An arginine on a helix of the target sits at the heart of this site, offering a positive tip for charge pairing and a long stem for nonpolar packing. The target is the Phage-Barnase-EndoU-ColicinE5/D-RelE like nuclease 3 domain-containing protein from Abiotrophia, and the binder is an antibody Fv. All structures and binding effects here are computed estimates that experiments would have to confirm.

Target sequence: MDYQLKIPDSILAMAQLEPSPKTLTVSEKALRKHMHKHHHANCLDYVSRIPEMIAHPDFVGRNRRVDRPSFECIKCYRDNILLAVKLAKKEGHYYVASLYEVTDDKLESMQRSGRIRRLDIPSSRVVK

Starting binder: VH: QITLKESGPTLVKPTQTLTLTCTFSGFSVSDSYVDFSWIRQPPGKALEWLASIDSDNYKLYNPSLKSRLTVTKDTSKNQVVLTMTNMDPVDTATYYCARVRYFLFDYWGQGTLVTVSS VL: DIQMTQSPSSLSTSVGDRVTITCRASQDIEDFLAWYQQKPGKAPKLLIYDATSLQSGVASRFSGSGSGTDFTFTISSLQPEDVATYFCQQNDDPLYTFGQGTKLEIK

Predicted complex (target, then binder):
């Protein structure tokens, strides 16, 4: 199922990205295929939660190794789930590139390196 | 030409405080994309990272040694300084300063051997 | 902190042989791994960064592979000047940690 979401302005600001575009395209079939290929099948049950991860992430950041505009959201359920989003510049929108679990230790390393930062607003009330 | 040079005592008595200085040439310690680290290597043993200081003076310390370490930056002298308290013979090592870019140690000093003994 | 376990601790082989050294991280570090060469009495020299990328000025016989937790460093054809100790280093977490080193000698 393909659908679109609007990226909150706060995410684009925190990731130091341009305020446009704000469209995020989700192709569930393409994402699931990617997740199988890269051994992320243990997170397939979280694909339906992508709208929540965009609307109410616990952490936001940017992987500097990605050489295009991109951002990452992490939502801390029982597992810490990372949603990786990249700009499709020619198409003029963002797309979901991957979804996978990060351990508590990896999350701490990512914070220490400045790759992600905790949001100061309500999502932090749900701490693992 | 980018160079780093460690200076300080080569012999320290147990319980004394070690102070080492790293002097940089060919770039400024104020550059916004570089950090500085101190690393030590006991004779015949692995490298051990001690401390880092970034362009904004944010400091990180090896957790096992944090209570004994202080790192500072002197921009007027283009130097980074390491202080390590309560030295012990197990702290005998070669001490290196290194420049960090993109979390990589791309330039190292030649190192200075510090011996801790009575 | 992230523990780096390196194997073997020493290796003796012949000029022209292929050398393989492995490094394992205690958590997923993606490709944030570097390899260094250290000759006796000298500071380490960066050879490989991002697990697979060759540093400028480094000979093409050196290579790296792996991602996640398991990494491999290879010398395709050992030369006499490659006698050294080799270290891996994780740089995912800025509390940097090193492998214990592999001392490489020629028979």
């Amino acid at each position: 199922m393909d659908y679109q979401l609007k990226i909150p302005d706060s995410i684009l600001a925190m990731a130091q990205l341009e305020p446009s575009p704000k469209t995020l395209t989700v192709s569930e079939k393409a994402l699931r295929k990617h997740m199988h290929k890269h051994h992320h099948a243990n997170c397939l049950d979280y694909v339906s939660r992508i709208p929540e991860m965009i609307a109410h992430p616990d952490f936001v950041g940017r992987n500097r190794r990605v050489d295009r505009p991109s951002f990452e959201c992490i939502k801390c359920y029982r597992d810490n789930i990372l949603l990786a989003v990249k700009l499709a510049k020619k198409e003029g929108h963002y797309y979901v590139a991957s979804l996978y679990e990060v351990t508590d230790d990896k999350l701490e390393s990512m914070q220490r390196s400045g790759r992600i930062r905790r949001l100061d607003i309500p999502s932090s009330r749900v701490v693992k | 030409q980018i160079t780093l040079k460690e200076s300080g005592p080569t012999l320290v008595k147990p319980t004394q405080t070690l102070t080492l200085t790293c002097t940089f040439s060919g770039f400024s310690v104020s550059d916004s994309y570089v950090d500085f680290s101190w690393i030590r290597q006991p004779p015949g043993k692995a490298l051990e990272w001690l401390a880092s200081i970034d362009s904004d003076n944010y400091k990180l310390y090896n957790p096992s040694l944090k209570s004994r370490l202080t790192v500072t930056k002197d921009t007027s002298k283009n130097q980074v300084v390491l202080t390590m308290t309560n030295m012990d013979p197990v702290d005998t090592a070669t001490y290196y300063c290194a420049r960090v870019r993109y979390f990589l140690f791309d330039y190292w000093g030649q190192g200075t051997l510090v011996t801790v003994s009575s | 902190d992230i523990q780096m376990t390196q194997s073997p601790s020493s290796l003796s082989t012949s000029v022209g042989d292929r050398v393989t050294i492995t490094c394992r991280a205690s958590q997923d570090i993606e490709d944030f791994l570097a390899w260094y060469q250290q000759k006796p009495g000298k500071a380490p020299k960066l050879l490989i960064y991002d697990a697979t990328s060759l540093q400028s000025g480094v000979a093409s016989r050196f290579s790296g592979s792996g991602s996640g937790t398991d990494f491999t460093f290879t010398i395709s054809s050992l030369q006499p000047e490659d006698v050294a100790t080799y270290f891996c280093q994780q740089n995912d977490d800025p509390l940097y940690t090193f492998g214990q080193g592999t001392k490489l000698e020629i028979k």

Numbering runs sequentially along each chain, with no antibody scheme applied. The arginine is target R112. Like target D105, K106, S109 and S113, it belongs to the helical part of the site, while R65 and R115 lie in loops. The starting binder meets this largely basic surface mostly through its light-chain complementarity-determining regions (CDRs). Each variant is compared with the parent sequence, meaning the best design so far.

Following heavy-chain L60→W, the binder is predicted to hold the target far less tightly. In the parent sequence, this CDR-H2 leucine rests against target R112. With tryptophan, no reliable binding arrangement emerges. A plausible reading is that the rigid indole is too bulky for a space that suits leucine. The leucine stays.

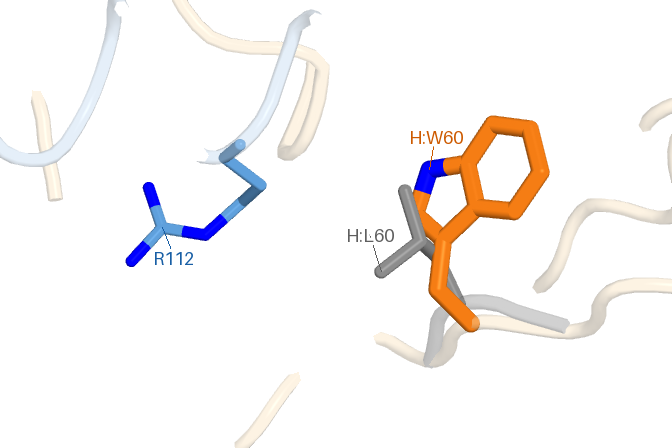
Heavy-chain L60→W beside target R112, overlaid on the parent pose, with the old side chain gray, the new one orange and the target residue blue. Here and below, any dashes link polar atoms that lie close in one sampled model; a bond that most other predictions lack is treated as absent in the text.

The predicted effect of heavy-chain Y58→F on binding is positive. This CDR-H2 mutation removes a hydroxyl and keeps the aromatic ring. Neither residue makes a consistent contact with the target at this stage, so the contacts do not explain the gain. F58 becomes part of the parent sequence.

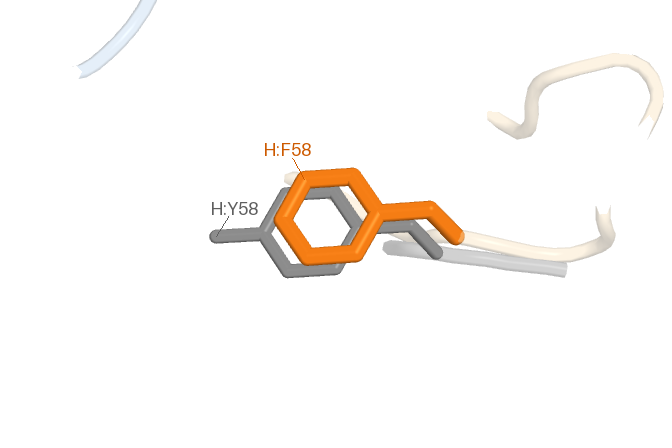
Heavy-chain Y58→F, with no target residue near enough to be drawn.

Light-chain D92→L probably impairs binding severely. The CDR-L3 aspartate forms a salt bridge with target K106, and the leucine variant cannot be placed on the target with any certainty. Leucine branches much as aspartate does but carries no charge, which suggests that the lysine needs an acidic partner here. D92 is retained.

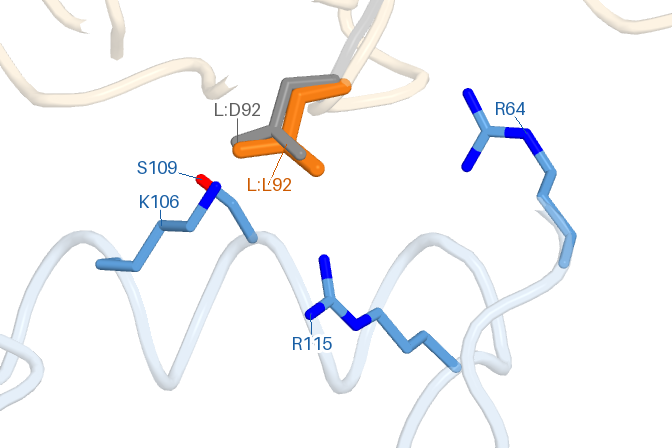
Light-chain D92→L overlaid on the parent pose, with target R64, K106, S109 and R115.

Let's talk about light-chain D28→K. It is predicted to hurt binding badly. D28, in CDR-L1, reaches target K106 through a backbone hydrogen bond, whereas the lysine variant has no well-defined complex. A backbone bond could in principle survive a change of side chain, so the likelier cause is electrostatic: a negative charge becomes positive near a basic surface. The aspartate stays.

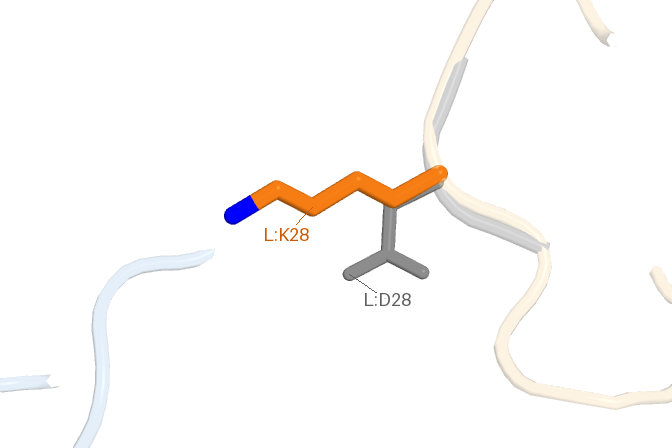
Light-chain D28→K overlaid on the parent pose, with no target residue near enough to be drawn.

The computed binding verdict on heavy-chain F103→M is much worse. In the parent sequence, this CDR-H3 ring lies against target R64 and S113; with methionine, the binder's placement becomes uncertain. Methionine is also hydrophobic, but it is flexible and lacks a flat face, so hydrophobicity alone appears insufficient. F103 is kept.

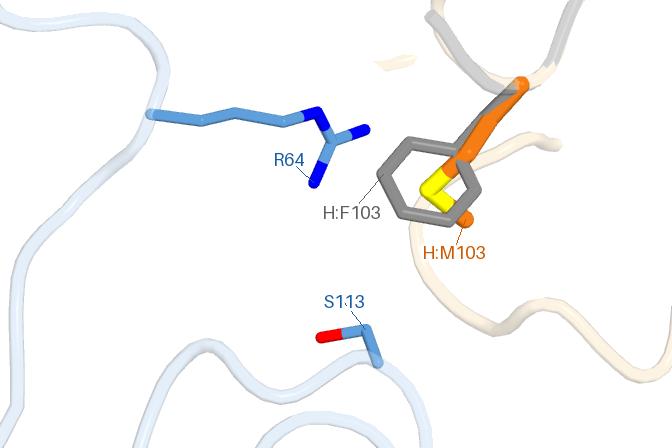
Heavy-chain F103→M overlaid on the parent pose, with target R64 and S113.

Following light-chain P94→D, the binder is expected to bind much more weakly. The CDR-L3 proline nestles against target R112 and S113, and the aspartate variant finds no dependable fit. An acid might look attractive beside an arginine, but proline supplies a nonpolar ring and restricts the loop's backbone. Those properties may matter more than another charge, and P94 remains.

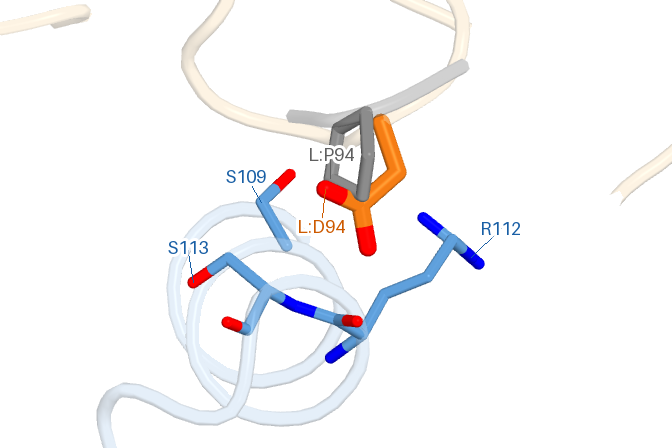
Light-chain P94→D overlaid on the parent pose, with target S109, R112 and S113.

The modelled effect of light-chain D93→E on binding is strongly negative. D93, in CDR-L3, hydrogen-bonds to target S109, forms a salt bridge with R112 and sits closely against both. Glutamate preserves the charge, yet no convincing complex results. Its extra methylene may carry the carboxylate past the point where it can serve both partners. The parent sequence keeps D93.

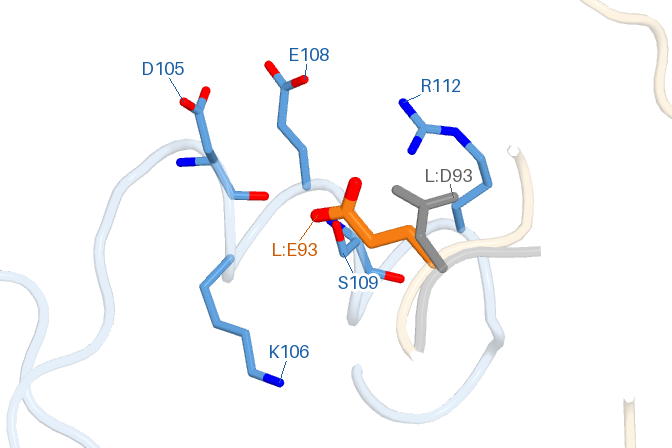
Light-chain D93→E overlaid on the parent pose, with target D105, K106, E108, S109 and R112.

Light-chain E30→W probably weakens binding a great deal. This CDR-L1 glutamate forms salt bridges with target K106 and R115, linking a helix residue and a loop residue. With tryptophan, the binding mode is unresolved. Lost charge and added bulk could both contribute, and this variant cannot separate them. E30 stays.

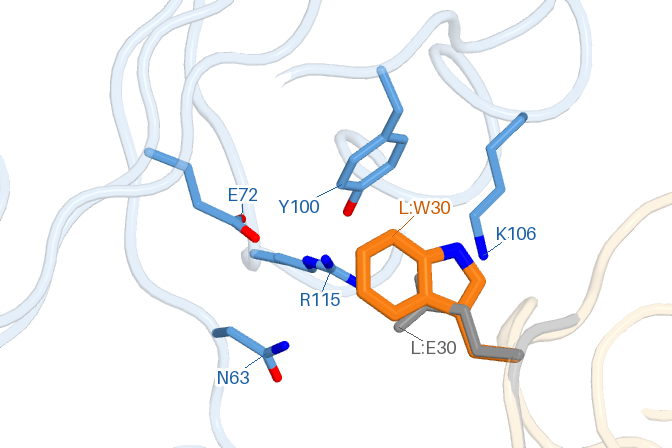
Light-chain E30→W overlaid on the parent pose, with target N63, E72, Y100, K106 and R115.

Let's turn to light-chain F32→W. It is predicted to hurt binding greatly. The CDR-L1 phenylalanine leans on target R65, but the variant is modelled in a different pose, with tryptophan against target K29 and K33. The larger ring system may not fit beside R65, and new contacts elsewhere need not mean a better interface. The mutation is not kept.

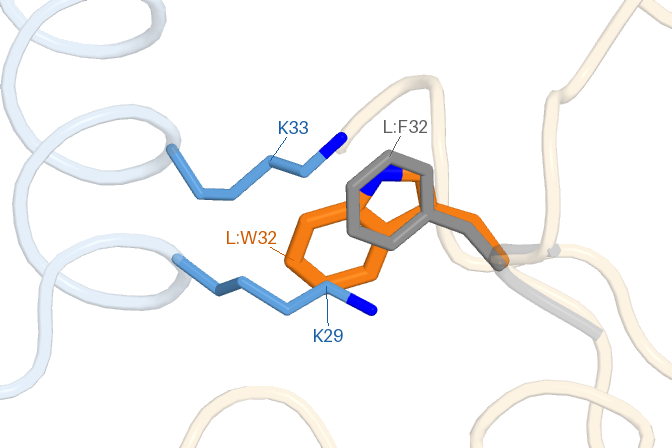
Light-chain F32→W with target K29 and K33, the parent binder overlaid on the variant's pose.

The computed binding verdict on light-chain F32→Y is greatly improved. Tyrosine keeps the ring against target R65 and adds a hydrogen bond to target N63. Its hydroxyl seems to reach a polar partner without the breadth of an indole.

The contacts around target R65 also reorganize. Heavy-chain F103 now lies against it, and light-chain N91 and D92 gain backbone hydrogen bonds to it. Light-chain D31 and D50 lose their salt bridges with R65, and D50 its packing too. The gain may therefore reflect a better seat for the arginine as well as the bond to N63. Y32 joins heavy-chain F58 in the parent sequence.

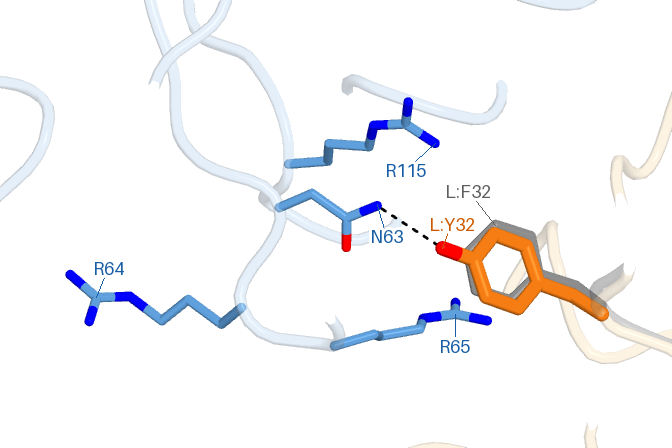
Light-chain F32→Y with target N63, R64, R65 and R115.

Following light-chain E30→Q, the binder is predicted to bind far less tightly. In the current parent sequence, E30 lies along target K106 and pairs with the charges of K106 and R115. The glutamine variant has no trustworthy pose. Glutamine is nearly the same size but neutral, so this comparison points to charge more clearly than tryptophan does. E30 is retained.

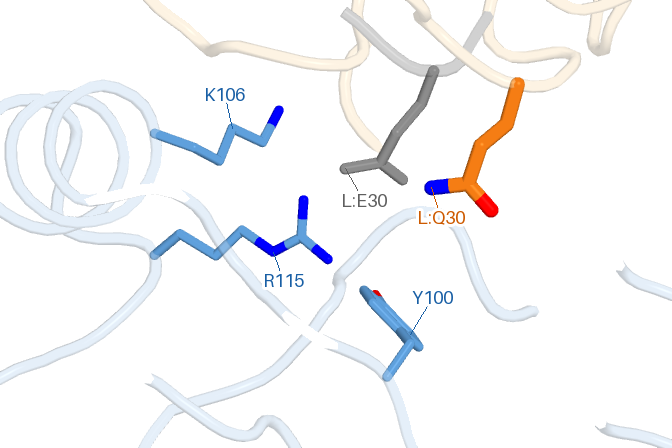
Light-chain E30→Q with target Y100, K106 and R115.

The expected effect of light-chain P94→L on binding is sharply negative. Proline's fit against target R112 and S113 gives way to an ill-defined complex. Since a nonpolar replacement fares poorly, as the acidic one does, the likely requirement is proline's compact shape or its hold on the CDR-L3 backbone. P94 stays.

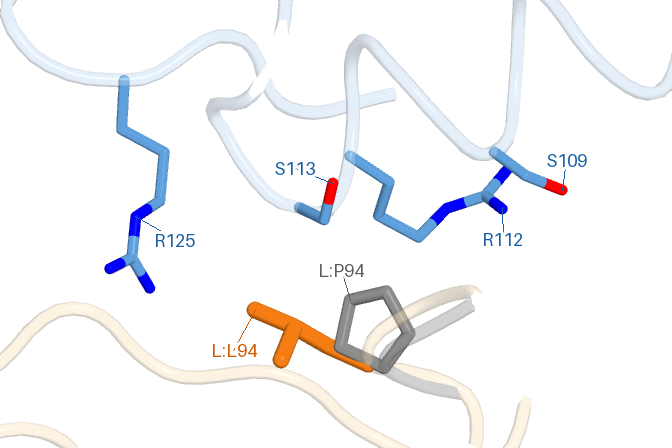
Light-chain P94→L overlaid on the parent pose, with target S109, R112, S113 and R125.

Heavy-chain F103→Q probably impairs binding substantially. The phenylalanine now contacts target R65 and S113, while glutamine leaves the binder without a clear position on the target. Taken with the methionine result, this suggests a need for the aromatic ring, whose broad face is well suited to lying along an arginine. F103 remains.

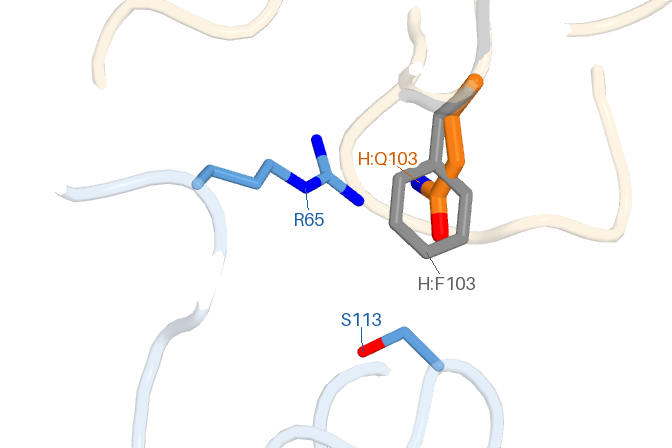
Heavy-chain F103→Q overlaid on the parent pose, with target R65 and S113.

Let's consider light-chain D93→G. It is predicted to do serious harm to binding. Glycine removes the side chain that engages target S109 and R112, and no reliable complex is found. It may also loosen CDR-L3, so the cost could combine lost polar contacts with added flexibility. The aspartate is kept.

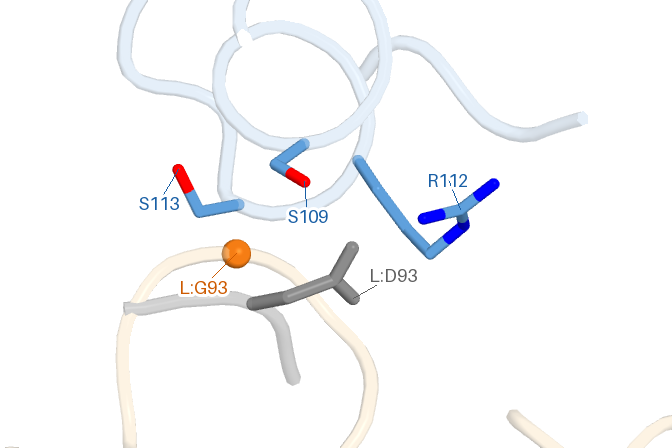
Light-chain D93→G overlaid on the parent pose, with target S109, R112 and S113.

The computed binding verdict on light-chain D93→E, now in the parent sequence carrying light-chain Y32, is again much worse. Aspartate still bonds to target S109 and R112, and glutamate again leaves the pose uncertain. The gain from Y32 does not rescue this mutation. Together, glycine and glutamate suggest that the position needs a carboxylate at a particular reach, and D93 stays.

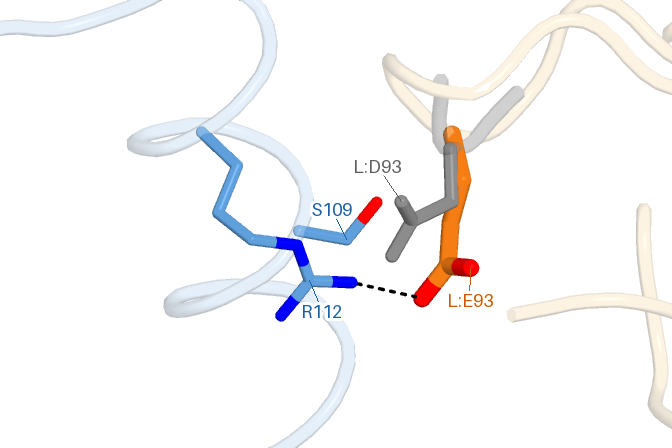
Light-chain D93→E with target S109 and R112.

Following light-chain L95→V, the binder is expected to bind less tightly. The CDR-L3 leucine rests on target R112, which the shorter valine only grazes. The backbone hydrogen bond between light-chain D92 and target R65 also disappears. Valine apparently lacks the reach to cover the arginine, and its branching close to the backbone may shift the loop. L95 is retained.

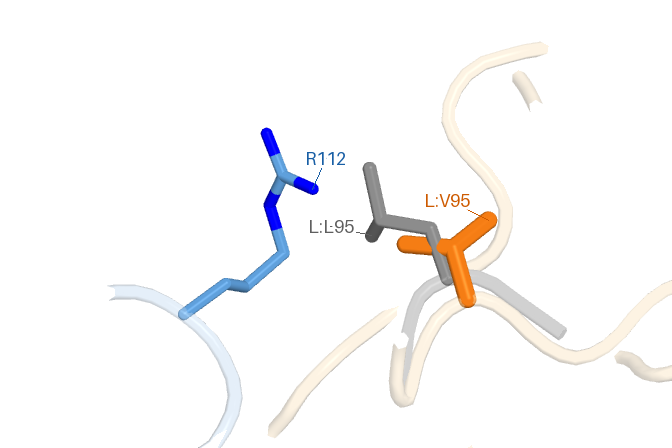
Light-chain L95→V with target R112.

The predicted effect of heavy-chain F58→N on binding is roughly neutral. In the current parent sequence, F58 lies against target R125, whereas asparagine makes no persistent target contact. That packing therefore seems to contribute little, and it does not explain the earlier advantage of phenylalanine over tyrosine. With no clear gain from asparagine, F58 stays.

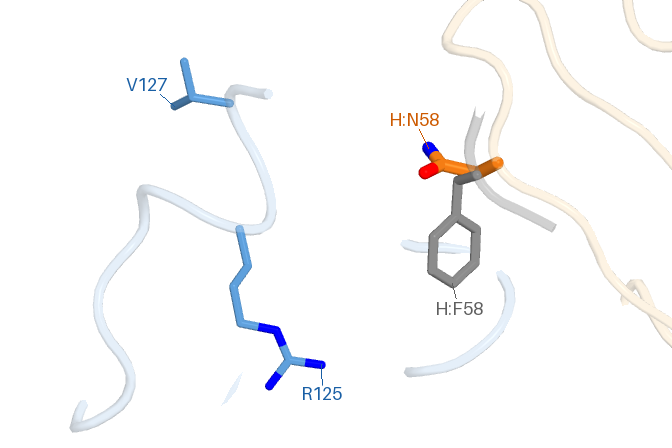
Heavy-chain F58→N with target R125 and V127.

The best design overall carries heavy-chain Y58→F / light-chain F32→Y. It ranks far above the start in predicted binding, and its interface is modelled with confidence.

Final binder: VH: QITLKESGPTLVKPTQTLTLTCTFSGFSVSDSYVDFSWIRQPPGKALEWLASIDSDNFKLYNPSLKSRLTVTKDTSKNQVVLTMTNMDPVDTATYYCARVRYFLFDYWGQGTLVTVSS VL: DIQMTQSPSSLSTSVGDRVTITCRASQDIEDYLAWYQQKPGKAPKLLIYDATSLQSGVASRFSGSGSGTDFTFTISSLQPEDVATYFCQQNDDPLYTFGQGTKLEIK

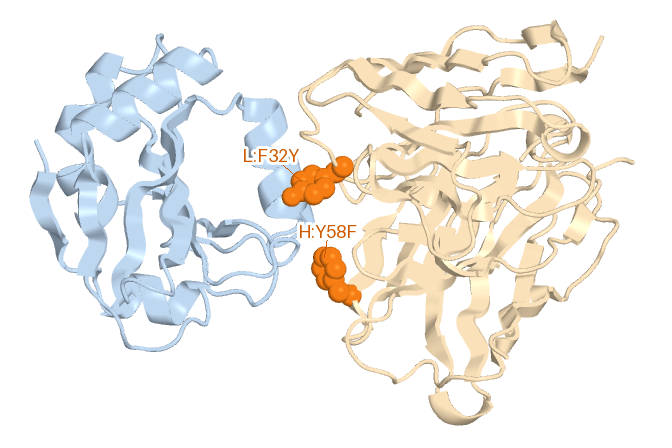
The whole final complex, with the target pale blue, the binder pale orange and the side chains that differ from the start as orange spheres.

Against this target, the predictions favor precisely placed light-chain acids: E30 for target K106 and R115, D92 for K106, and the short D93 for S109 and R112. They also favor aspartate over lysine at light-chain position 28. Around target R112, they prefer close nonpolar packing from light-chain P94 and L95 and heavy-chain L60. Around target R65, they prefer aromatic rings, heavy-chain F103 and light-chain Y32, with the tyrosine also bonding to target N63.

Heavy-chain position 58 appears more tolerant, accepting phenylalanine or asparagine. Light-chain Q27 contacts target D105 and S109, and heavy-chain D54 forms a salt bridge with target R125, but no variant tests their importance.

The predictions argue against neutralizing or reversing the tested acids, lengthening light-chain D93, replacing the proline, shortening light-chain L95, or trading the CDR-H3 ring for a flexible side chain. They also disfavor tryptophan at heavy-chain position 60 and light-chain positions 30 and 32. The favored binder meets the target's positive charges with acids of the proper length and flanks its arginines with closely fitting nonpolar and aromatic side chains.